# Remodelling a Nanobody Interface on 7,8-Dihydroneopterin Aldolase

A histidine gives this site its character. It lies in a loop of bacterial 7,8-dihydroneopterin aldolase, directly after one proline and two places before another, and it offers a binder an aromatic ring that is also polar. The enzyme belongs to the folate biosynthesis pathway. The binder is a nanobody, altered in successive steps, each starting from the best design so far, the incumbent. Nothing here was tested at the bench: structures and outcomes alike are computed.

Target sequence: MTRKPIDKILLKNMIFYAHHGYYEAERELGQKFEVDIQVECNLQSAASSDDLKQTIDYQGIYKIAKNTFENYKFKLIETVAEKTASKILKLTGINNVLIRVRKPHVPLNGLLDFVEIEIYRERK

Starting nanobody: QVQLVESGGGLVQAGGSLRLSCAASGYTSSIYMRGWFRQAPGKEREGVAAMIIRTDYPLYADSVKGRFTISRDKGKNTVYLQMDSLKPEDTATYYCAAFLLLGPPSGSDQWGQGTQVTVSS

The two are predicted to dock like this:
């Protein structure tokens, strides 16, 4: 027996100029980070009523992500992702969140486009 | 085992230009990023510009974007900071730095001795 599919909202490829990184120069000068945020939800209530108030507040999700990325300076992108998830889970009607963060410049001896982390968190 | 020597500081009138140089010697293949920081009397040290060495990708503080340009001469292991449209607020001791690939021993960064830049009104 398979589980019922769940509706989702995805904010894809939000771009923030932020100051996260292990090196002092990274925290001082900043760089562009690419962020995805996905939440599982039920969209049927909003669709049935055609009522903006019945849908998930994705403007609120965006505002939390922007504020968290731009106003903190962490050494690890895992840390900013965790803090962003924790704040998003406080929004009404949001019980889970998936966050991807892409960092373009990493201290590797090689060429690549970015390193991406992905976390998934649920409301307790 | 990376040594850094800055040069090119001096006195200049507002609106003028200066070019700073930072020569590196020693195990320069261990350098991931090179940069410029500055410190005015009574203020905290702040970042000005940096370059990721492998890709020549530049990073700039907002206060200097459009006025300062970081570049390098690979053959001389030298990084430059071209400073145009200088303002009295740019007056500081300028330090070059090298940030090493992560590895053992303490300290992933090396610093030069500093060079004074004074911008008169």
């Amino acid at each position: 027996m398979t589980r019922k599919p769940i509706d989702k909202i995805l904010l894809k490829n939000m771009i923030f100029y932020a100051h996260h990184g292990y090196y002092e120069a990274e925290r001082e000068l900043g760089q562009k980070f690419e962020v995805d945020i996905q939440v599982e939800c039920n969209l049927q209530s909003a669709a049935s009523s055609d009522d903006l108030k019945q849908t998930i507040d994705y403007q609120g999700i965006y505002k939390i992500a922007k504020n968290t990325f731009e106003n903190y300076k962490f050494k690890l992108i895992e840390t900013v992702a965790e803090k962003t998830a924790s704040k998003i889970l406080k929004l009404t009607g949001i019980n889970n969140v998936l966050i991807r963060v892409r960092k373009p410049h990493v201290p590797l001896n090689g060429l690549l486009d970015f390193v991406e982390i992905e976390i998934y968190r649920e409301r307790k | 085992q990376v040594q850094l020597v800055e040069s090119g500081g001096g006195l200049v009138q507002a609106g003028g230009s200066l070019r700073l140089s930072c020569a590196a010697s020693g195990y320069t293949s261990s350098i991931y990023m090179r940069g410029w920081f500055r410190q005015a009397p009574g203020k905290e040290r702040e970042g000005v510009a940096a370059m990721i060495i492998r890709t020549d990708y530049p990073l700039y503080a907002d206060s200097v974007k459009g006025r300062f340009t970081i570049s390098r001469d690979k053959g001389k292991n030298t990084v430059y900071l071209q400073m145009d449209s200088l303002k009295p607020e740019d007056t500081a001791t300028y330090y070059c730095a090298a940030f090493l690939l992560l590895g053992p021993p303490s300290g992933s960064d090396q610093w030069g001795q500093g060079t004074q830049v004074t911008v008169s009104s």

Numbering runs sequentially along each chain, so it may differ from standard antibody schemes. The histidine is target His105. In the starting model, the binder's Ile52 and Tyr57, both in CDR2, rest against it. Tyr32 in CDR1 covers target Tyr23, Val106 and Pro107, while Arg54 in CDR2 reaches Asn109 and Gly110. CDR3 supplies Phe99, against target Tyr23 and Ala25, and Leu101, against Pro107. From the framework, Arg45 forms a salt bridge with target Glu24, and Phe37 lies along the same helix.

## Step 1: Tyr32Gln and Leu59Trp

Together, Tyr32Gln in CDR1 and Leu59Trp in CDR2 are predicted to be severely damaging, and the incumbent stays. Tyr32 covers target Tyr23, Val106 and Pro107 and hydrogen-bonds to the backbone of Val106; Leu59 touches target Leu29. With both replaced, the model finds no reliable placement for the binder. Glutamine has no ring to lay against Tyr23 and Pro107, which may contribute, but the two changes cannot be separated.

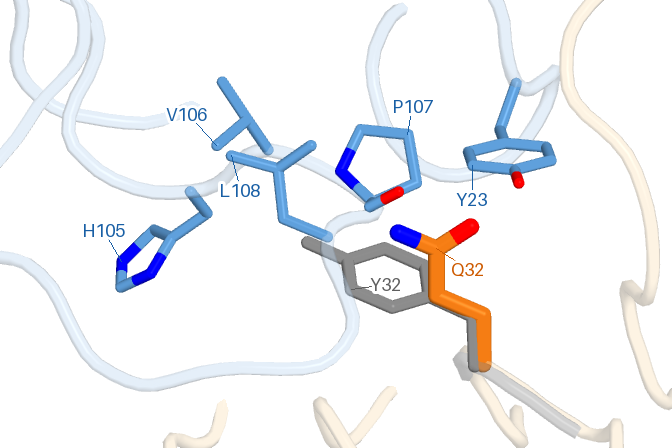
Tyr32Gln, with the old side chain in gray, the new one in orange and target residues Tyr23, His105, Val106, Pro107 and Leu108 in blue; the variant is laid onto the earlier design's pose. Dashes in these pictures mark polar contacts in a single prediction; the description keeps to bonds found in a majority of the models.

## Step 2: Ser106Gly

Ser106Gly, in CDR3, is predicted to be tolerated: the variant ranks level with the incumbent, which is kept. Neither serine nor glycine makes a steady contact with the target. The binder's Trp111 gains a contact with target Glu24, but no improvement accompanies it.

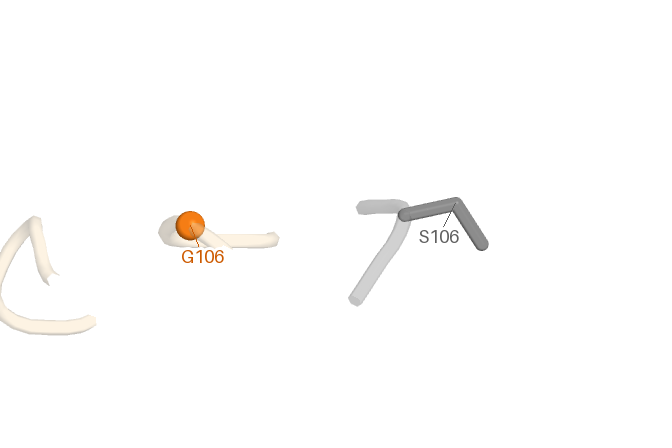
Ser106Gly, with the old binder laid onto the new pose; no target residue is close enough to be drawn.

## Step 3: Arg54Tyr and Leu100Phe

The pair Arg54Tyr, in CDR2, and Leu100Phe, in CDR3, ranks far worse, so neither change is carried forward. Arg54 hydrogen-bonds to target Asn109 and lies against Gly110 and Leu111, while the backbone of Leu100 hydrogen-bonds to target Tyr23. The modelled complex loses its definition once both are altered. Arginine can form more hydrogen bonds than tyrosine, a possible factor here, although Leu100Phe may share the blame.

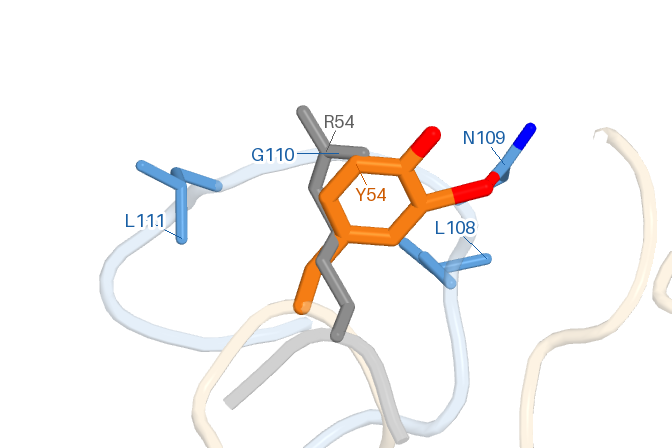
Arg54Tyr beside target residues Leu108, Asn109, Gly110 and Leu111.

## Step 4: Phe99Val and Leu101Phe

Phe99Val and Leu101Phe, both in CDR3, give a variant that is far inferior by the score; the incumbent survives. Phe99 rests on target Tyr23 and Ala25, and Leu101 on Pro107. No trustworthy pose remains for comparing the replacements. Valine is smaller than phenylalanine and has no ring, so it probably covers Tyr23 less well, though the effect of Leu101Phe is not isolated.

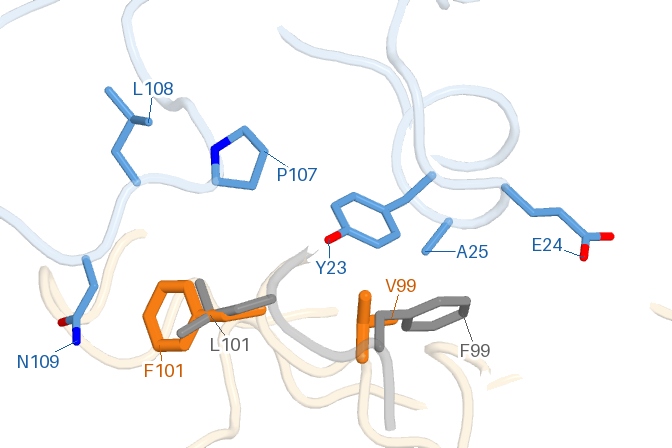
Phe99Val and Leu101Phe, with target residues Tyr23, Glu24, Ala25, Pro107, Leu108 and Asn109.

## Step 5: Ala50Trp and Arg54Gly

Ala50Trp and Arg54Gly, both in CDR2, are together expected to reduce affinity, and the incumbent remains in place. Trp50 makes fuller contact with target Ala25 and Leu29 than Ala50 does, but Gly54 keeps only a faint touch on Asn109 and Gly110. Elsewhere, binder Tyr32 leaves Val106 for Glu26, and Phe37 loses Glu24 and Ala25. The new tryptophan contacts seemingly do not repay these losses.

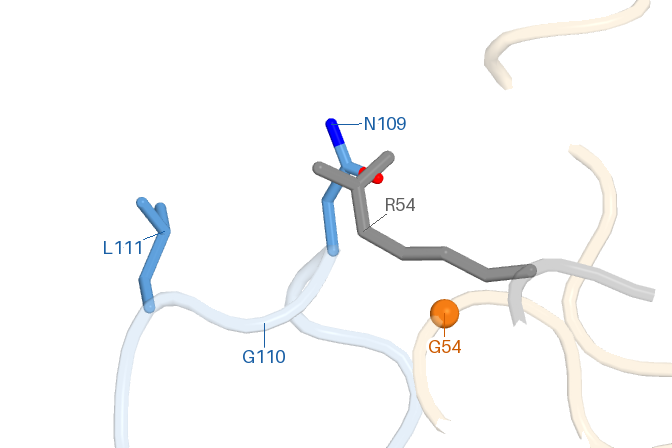
Arg54Gly beside target residues Asn109, Gly110 and Leu111.

## Step 6: Tyr32Phe and Leu102Ala

Tyr32Phe in CDR1 and Leu102Ala in CDR3 are tolerated in the prediction, with no meaningful shift in rank, and the incumbent is retained. Phe32 still covers target Tyr23, Val106 and Pro107 and adds His105, but the hydrogen bond from Tyr32 to the backbone of Val106 is gone. Leu102 has only a slight contact with Tyr23, which Ala102 gives up. The retained aromatic ring may compensate for the missing hydroxyl.

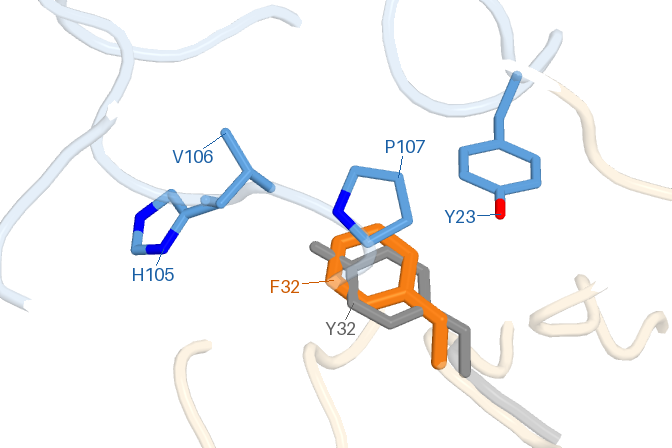
Tyr32Phe beside target residues Tyr23, His105, Val106 and Pro107.

## Step 7: Ile52Pro and Arg54Lys

For Ile52Pro with Arg54Lys, both in CDR2, the prediction is heavily damaging; the incumbent is unchanged. Ile52 sits against target His105, and Arg54 holds Asn109 while contacting Gly110 and Leu111. The variant has no dependable pose. Lysine preserves the positive charge but can form fewer hydrogen bonds than arginine, so charge alone may not suffice at position 54. The proline could equally be responsible.

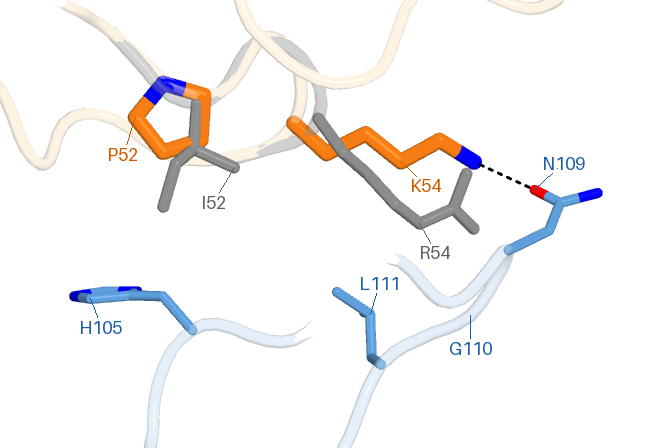
Ile52Pro and Arg54Lys, with target residues His105, Asn109, Gly110 and Leu111.

## Step 8: Ile52Leu and Leu59Phe

Ile52Leu and Leu59Phe, again in CDR2, leave the ranking essentially where it was, and the incumbent is not replaced. Leu52 keeps the contact with target His105. Phe59 keeps Leu29 and extends to Gln31 and His105. Every side chain involved is nonpolar, which plausibly explains the tolerance, yet the wider reach of Phe59 brings no predicted benefit.

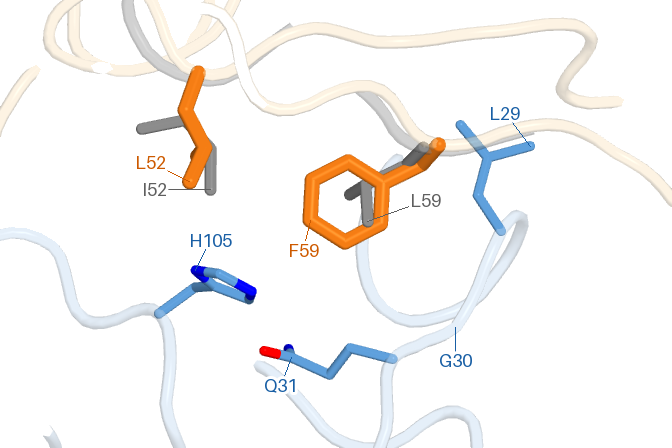
Ile52Leu and Leu59Phe, with target residues Leu29, Gly30, Gln31 and His105.

## Step 9: Ala50Asp

Ala50Asp, a single change in CDR2, ranks far worse than the incumbent, which stands. Ala50 makes only light contact with target Ala25 and Leu29, but with aspartate there the model cannot place the binder with confidence. The likely difficulty is a negative charge set against nonpolar side chains, on a helix that also carries Glu24, Glu26 and Glu28.

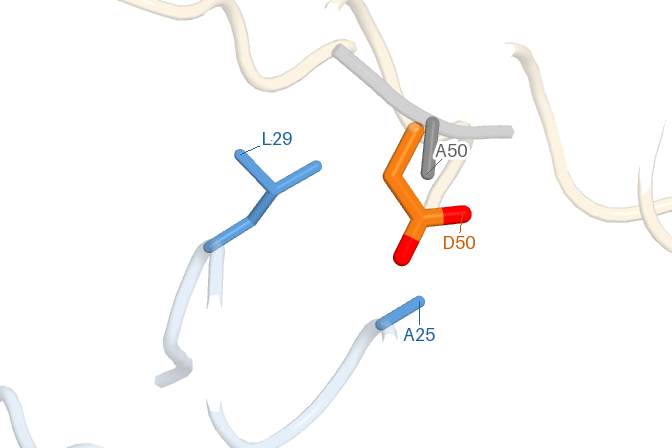
Ala50Asp beside target residues Ala25 and Leu29.

## Step 10: Met33Ile and Ser106Gly

Met33Ile in CDR1, combined with Ser106Gly in CDR3, is predicted to be advantageous, and the pair becomes the new incumbent. Met33 only grazes target Ala25 and Glu26, whereas Ile33 settles against Tyr23 and Glu26. Position 106 still has no steady contact. Since Ser106Gly alone is neutral in Step 2, the gain more likely comes from Met33Ile, though that change is not tested by itself.

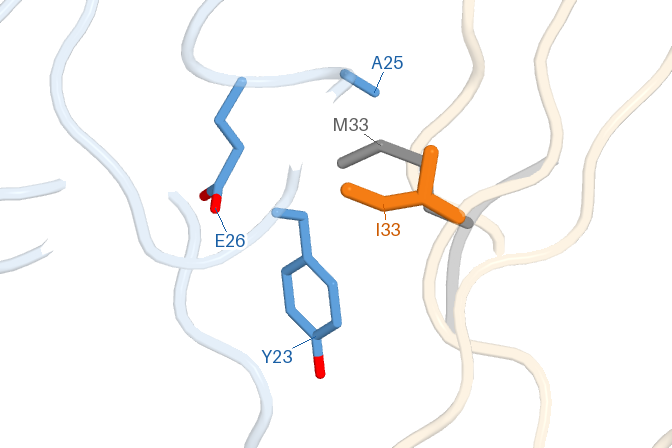
Met33Ile beside target residues Tyr23, Ala25 and Glu26.

## Step 11: Tyr57Lys and Leu100Tyr

Tyr57Lys in CDR2 and Leu100Tyr in CDR3 produce a large predicted loss, and both are dropped. In the incumbent, Tyr57 lies against target His105 and the backbone of Leu100 hydrogen-bonds to Tyr23. The variant's pose is too uncertain to show what replaces these contacts. Lysine puts a positive charge beside a histidine that can itself become positive, one possible reason, but Leu100Tyr is an equally open suspect.

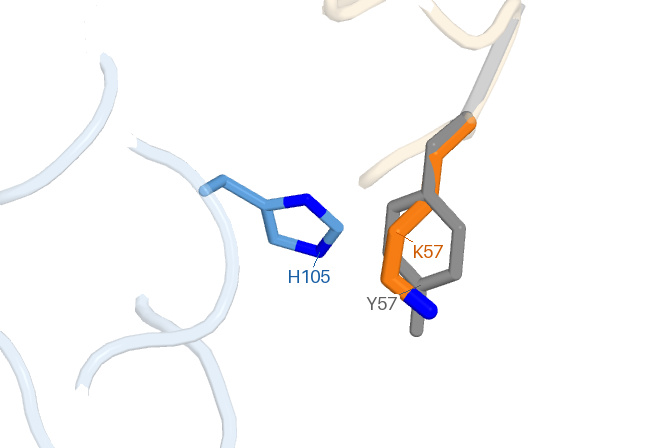
Tyr57Lys beside target residue His105, with the variant laid onto the earlier design's pose.

## Step 12: Ala50Leu and Phe99Trp

Ala50Leu in CDR2 and Phe99Trp in CDR3 are jointly far inferior by the score, leaving the incumbent as it was. Ala50 lightly meets target Ala25 and Leu29; Phe99 covers Tyr23, Glu24 and Ala25. Neither arrangement can be traced in the variant, whose placement is unreliable. Both replacements are larger than the originals, so excess bulk is a reasonable inference, without showing which one matters.

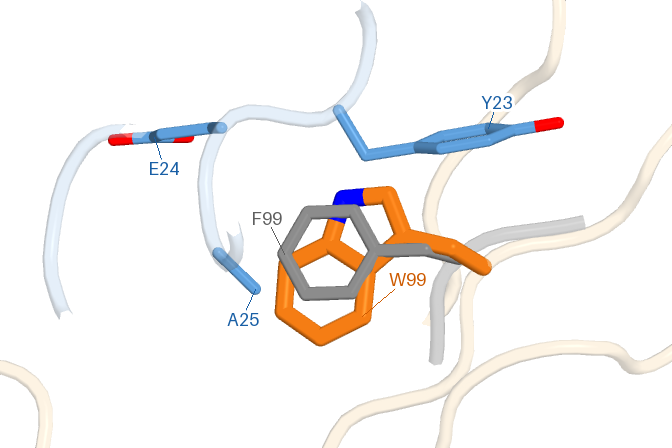
Phe99Trp beside target residues Tyr23, Glu24 and Ala25.

## Step 13: Pro105Arg

Pro105Arg, in CDR3, is expected to enhance affinity, and Arg105 enters the incumbent. Neither the proline nor the arginine has a steady contact with the target. The change stands alone, so the predicted gain belongs to it, but the contacts do not explain it.

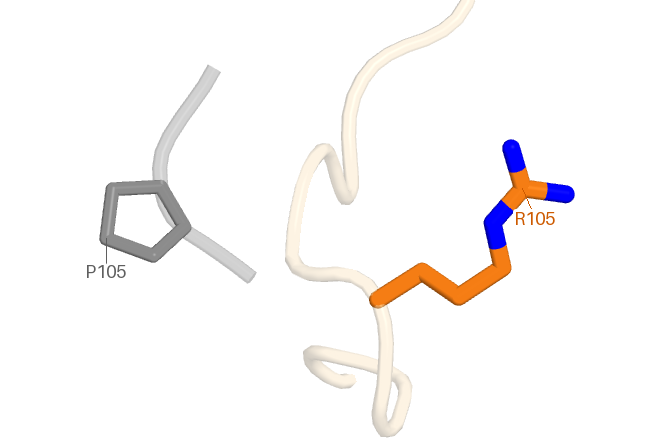
Pro105Arg, with the old binder laid onto the new pose; no target residue is close enough to be drawn.

## Step 14: Leu100Gly and Arg105Asn

Leu100Gly and Arg105Asn, both in CDR3, rank better together and are carried forward as the new incumbent. On paper the interface shrinks: the backbone hydrogen bond from position 100 to target Tyr23 fades to a marginal contact, and binder Leu102 loses Tyr22. Asn105, like Arg105, has no steady partner. The contacts leave the improvement unexplained, and the two changes cannot be told apart.

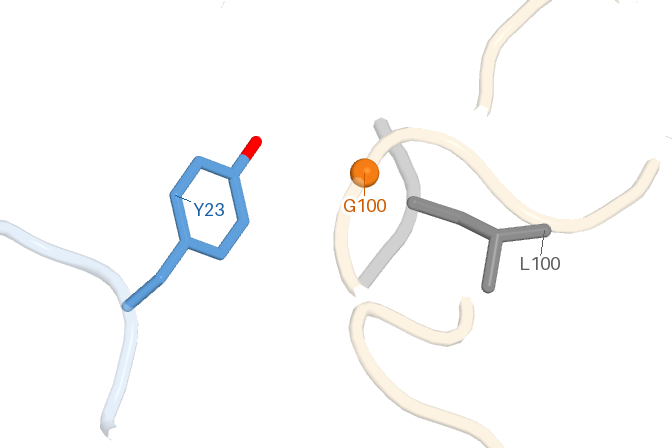
Leu100Gly beside target residue Tyr23.

## Step 15: Ser29Thr and Gly100Asn

Ser29Thr in CDR1 with Gly100Asn in CDR3 is predicted to be damaging, and the incumbent holds. Asn100 restores the backbone hydrogen bond to target Tyr23, and Leu102 regains Tyr22. Against that, Thr29 loses the faint contact Ser29 has with Asn109, and binder Tyr32 comes away from Tyr23. Losing that pairing of aromatic rings may outweigh the recovered contacts.

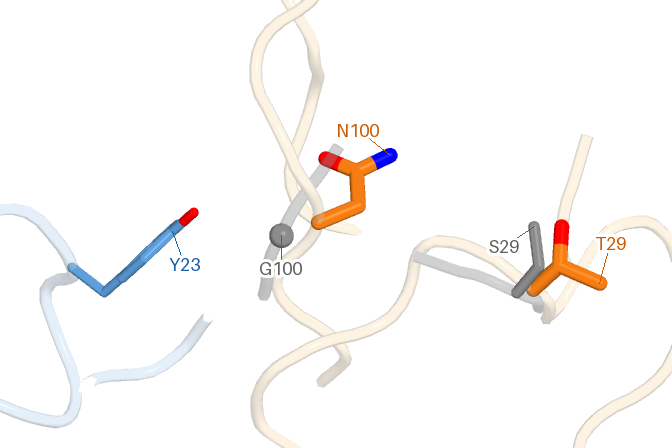
Ser29Thr and Gly100Asn, with target residue Tyr23.

## Step 16: Tyr57Ile

Tyr57Ile, alone in CDR2, ranks far worse, and the incumbent keeps its tyrosine. Ile57 still touches target His105. Binder Tyr32 gains hydrogen bonds to the backbones of His105 and Val106 but loses Leu108 and Asn109, while Ile33 loses Glu26. These mixed shifts do not account for so large a predicted drop.

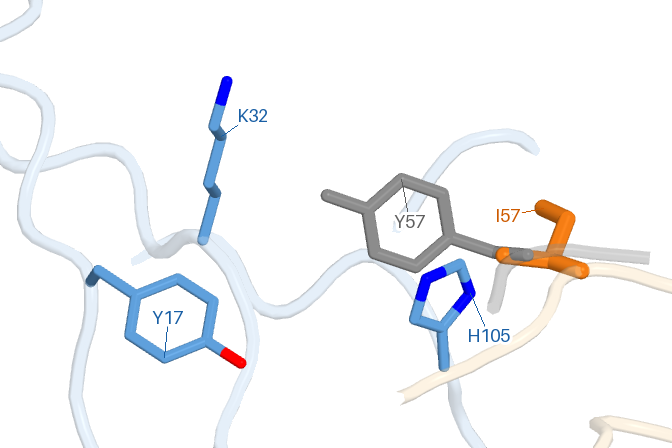
Tyr57Ile beside target residues Tyr17, Lys32 and His105.

## Step 17: Tyr32His and Tyr57Ala

Tyr32His in CDR1 and Tyr57Ala in CDR2 come out about even with the incumbent, which is not displaced. His32 keeps target Tyr23, Pro107 and Leu108, loses Asn109, and hydrogen-bonds to Tyr23 and to the backbone of Pro107. Ala57 still meets His105. Histidine is both aromatic and polar, which may let it stand in for tyrosine.

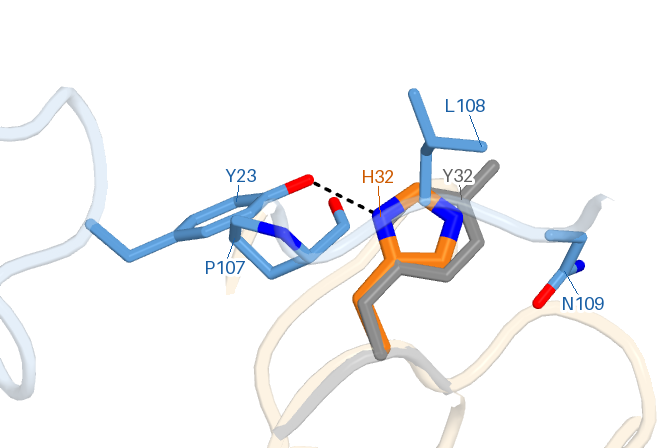
Tyr32His beside target residues Tyr23, Pro107, Leu108 and Asn109.

## The final design

The best design is the incumbent from Step 14, which ranks far better than the starting nanobody. It carries Met33Ile, Leu100Gly, Pro105Asn and Ser106Gly.

Final nanobody: QVQLVESGGGLVQAGGSLRLSCAASGYTSSIYIRGWFRQAPGKEREGVAAMIIRTDYPLYADSVKGRFTISRDKGKNTVYLQMDSLKPEDTATYYCAAFGLLGPNGGSDQWGQGTQVTVSS

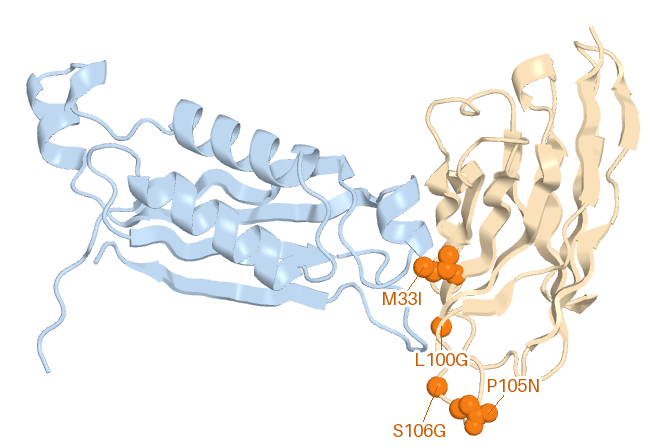
The whole final complex, with the target in pale blue, the binder in pale orange and the side chains that differ from the start as orange spheres.

## What this target wants from a binder

The predictions favor an aromatic residue at position 32, against target Tyr23 and Pro107: phenylalanine and histidine are tolerated in pairs, whereas glutamine appears in a failed one. Isoleucine looks suitable at 33, beside Tyr23 and Glu26. Position 50 is best kept small and uncharged; aspartate fails there alone, and larger residues fail in company.

Around His105, a nonpolar side chain serves at 52, with isoleucine and leucine about equal. Position 59 accepts leucine or phenylalanine near Leu29. Position 57 resists a simple rule, since isoleucine is damaging alone while alanine passes alongside Tyr32His. Arginine is the safest choice at 54, where it finally hydrogen-bonds to the backbones of Pro104, Val106 and Leu112, though every alternative was tried with a partner. Phenylalanine is likewise favored at 99, with the same reservation.

In CDR3, glycine at 100 and asparagine at 105 belong to the best design, but no contact explains their value, and a regained hydrogen bond to Tyr23 does not guarantee a better rank. The framework's Arg45, paired with Glu24, is worth keeping, although it was never varied. Binder Asp109 places a like charge near that same glutamate and remains untested. More acid facing this glutamate-rich helix is best avoided.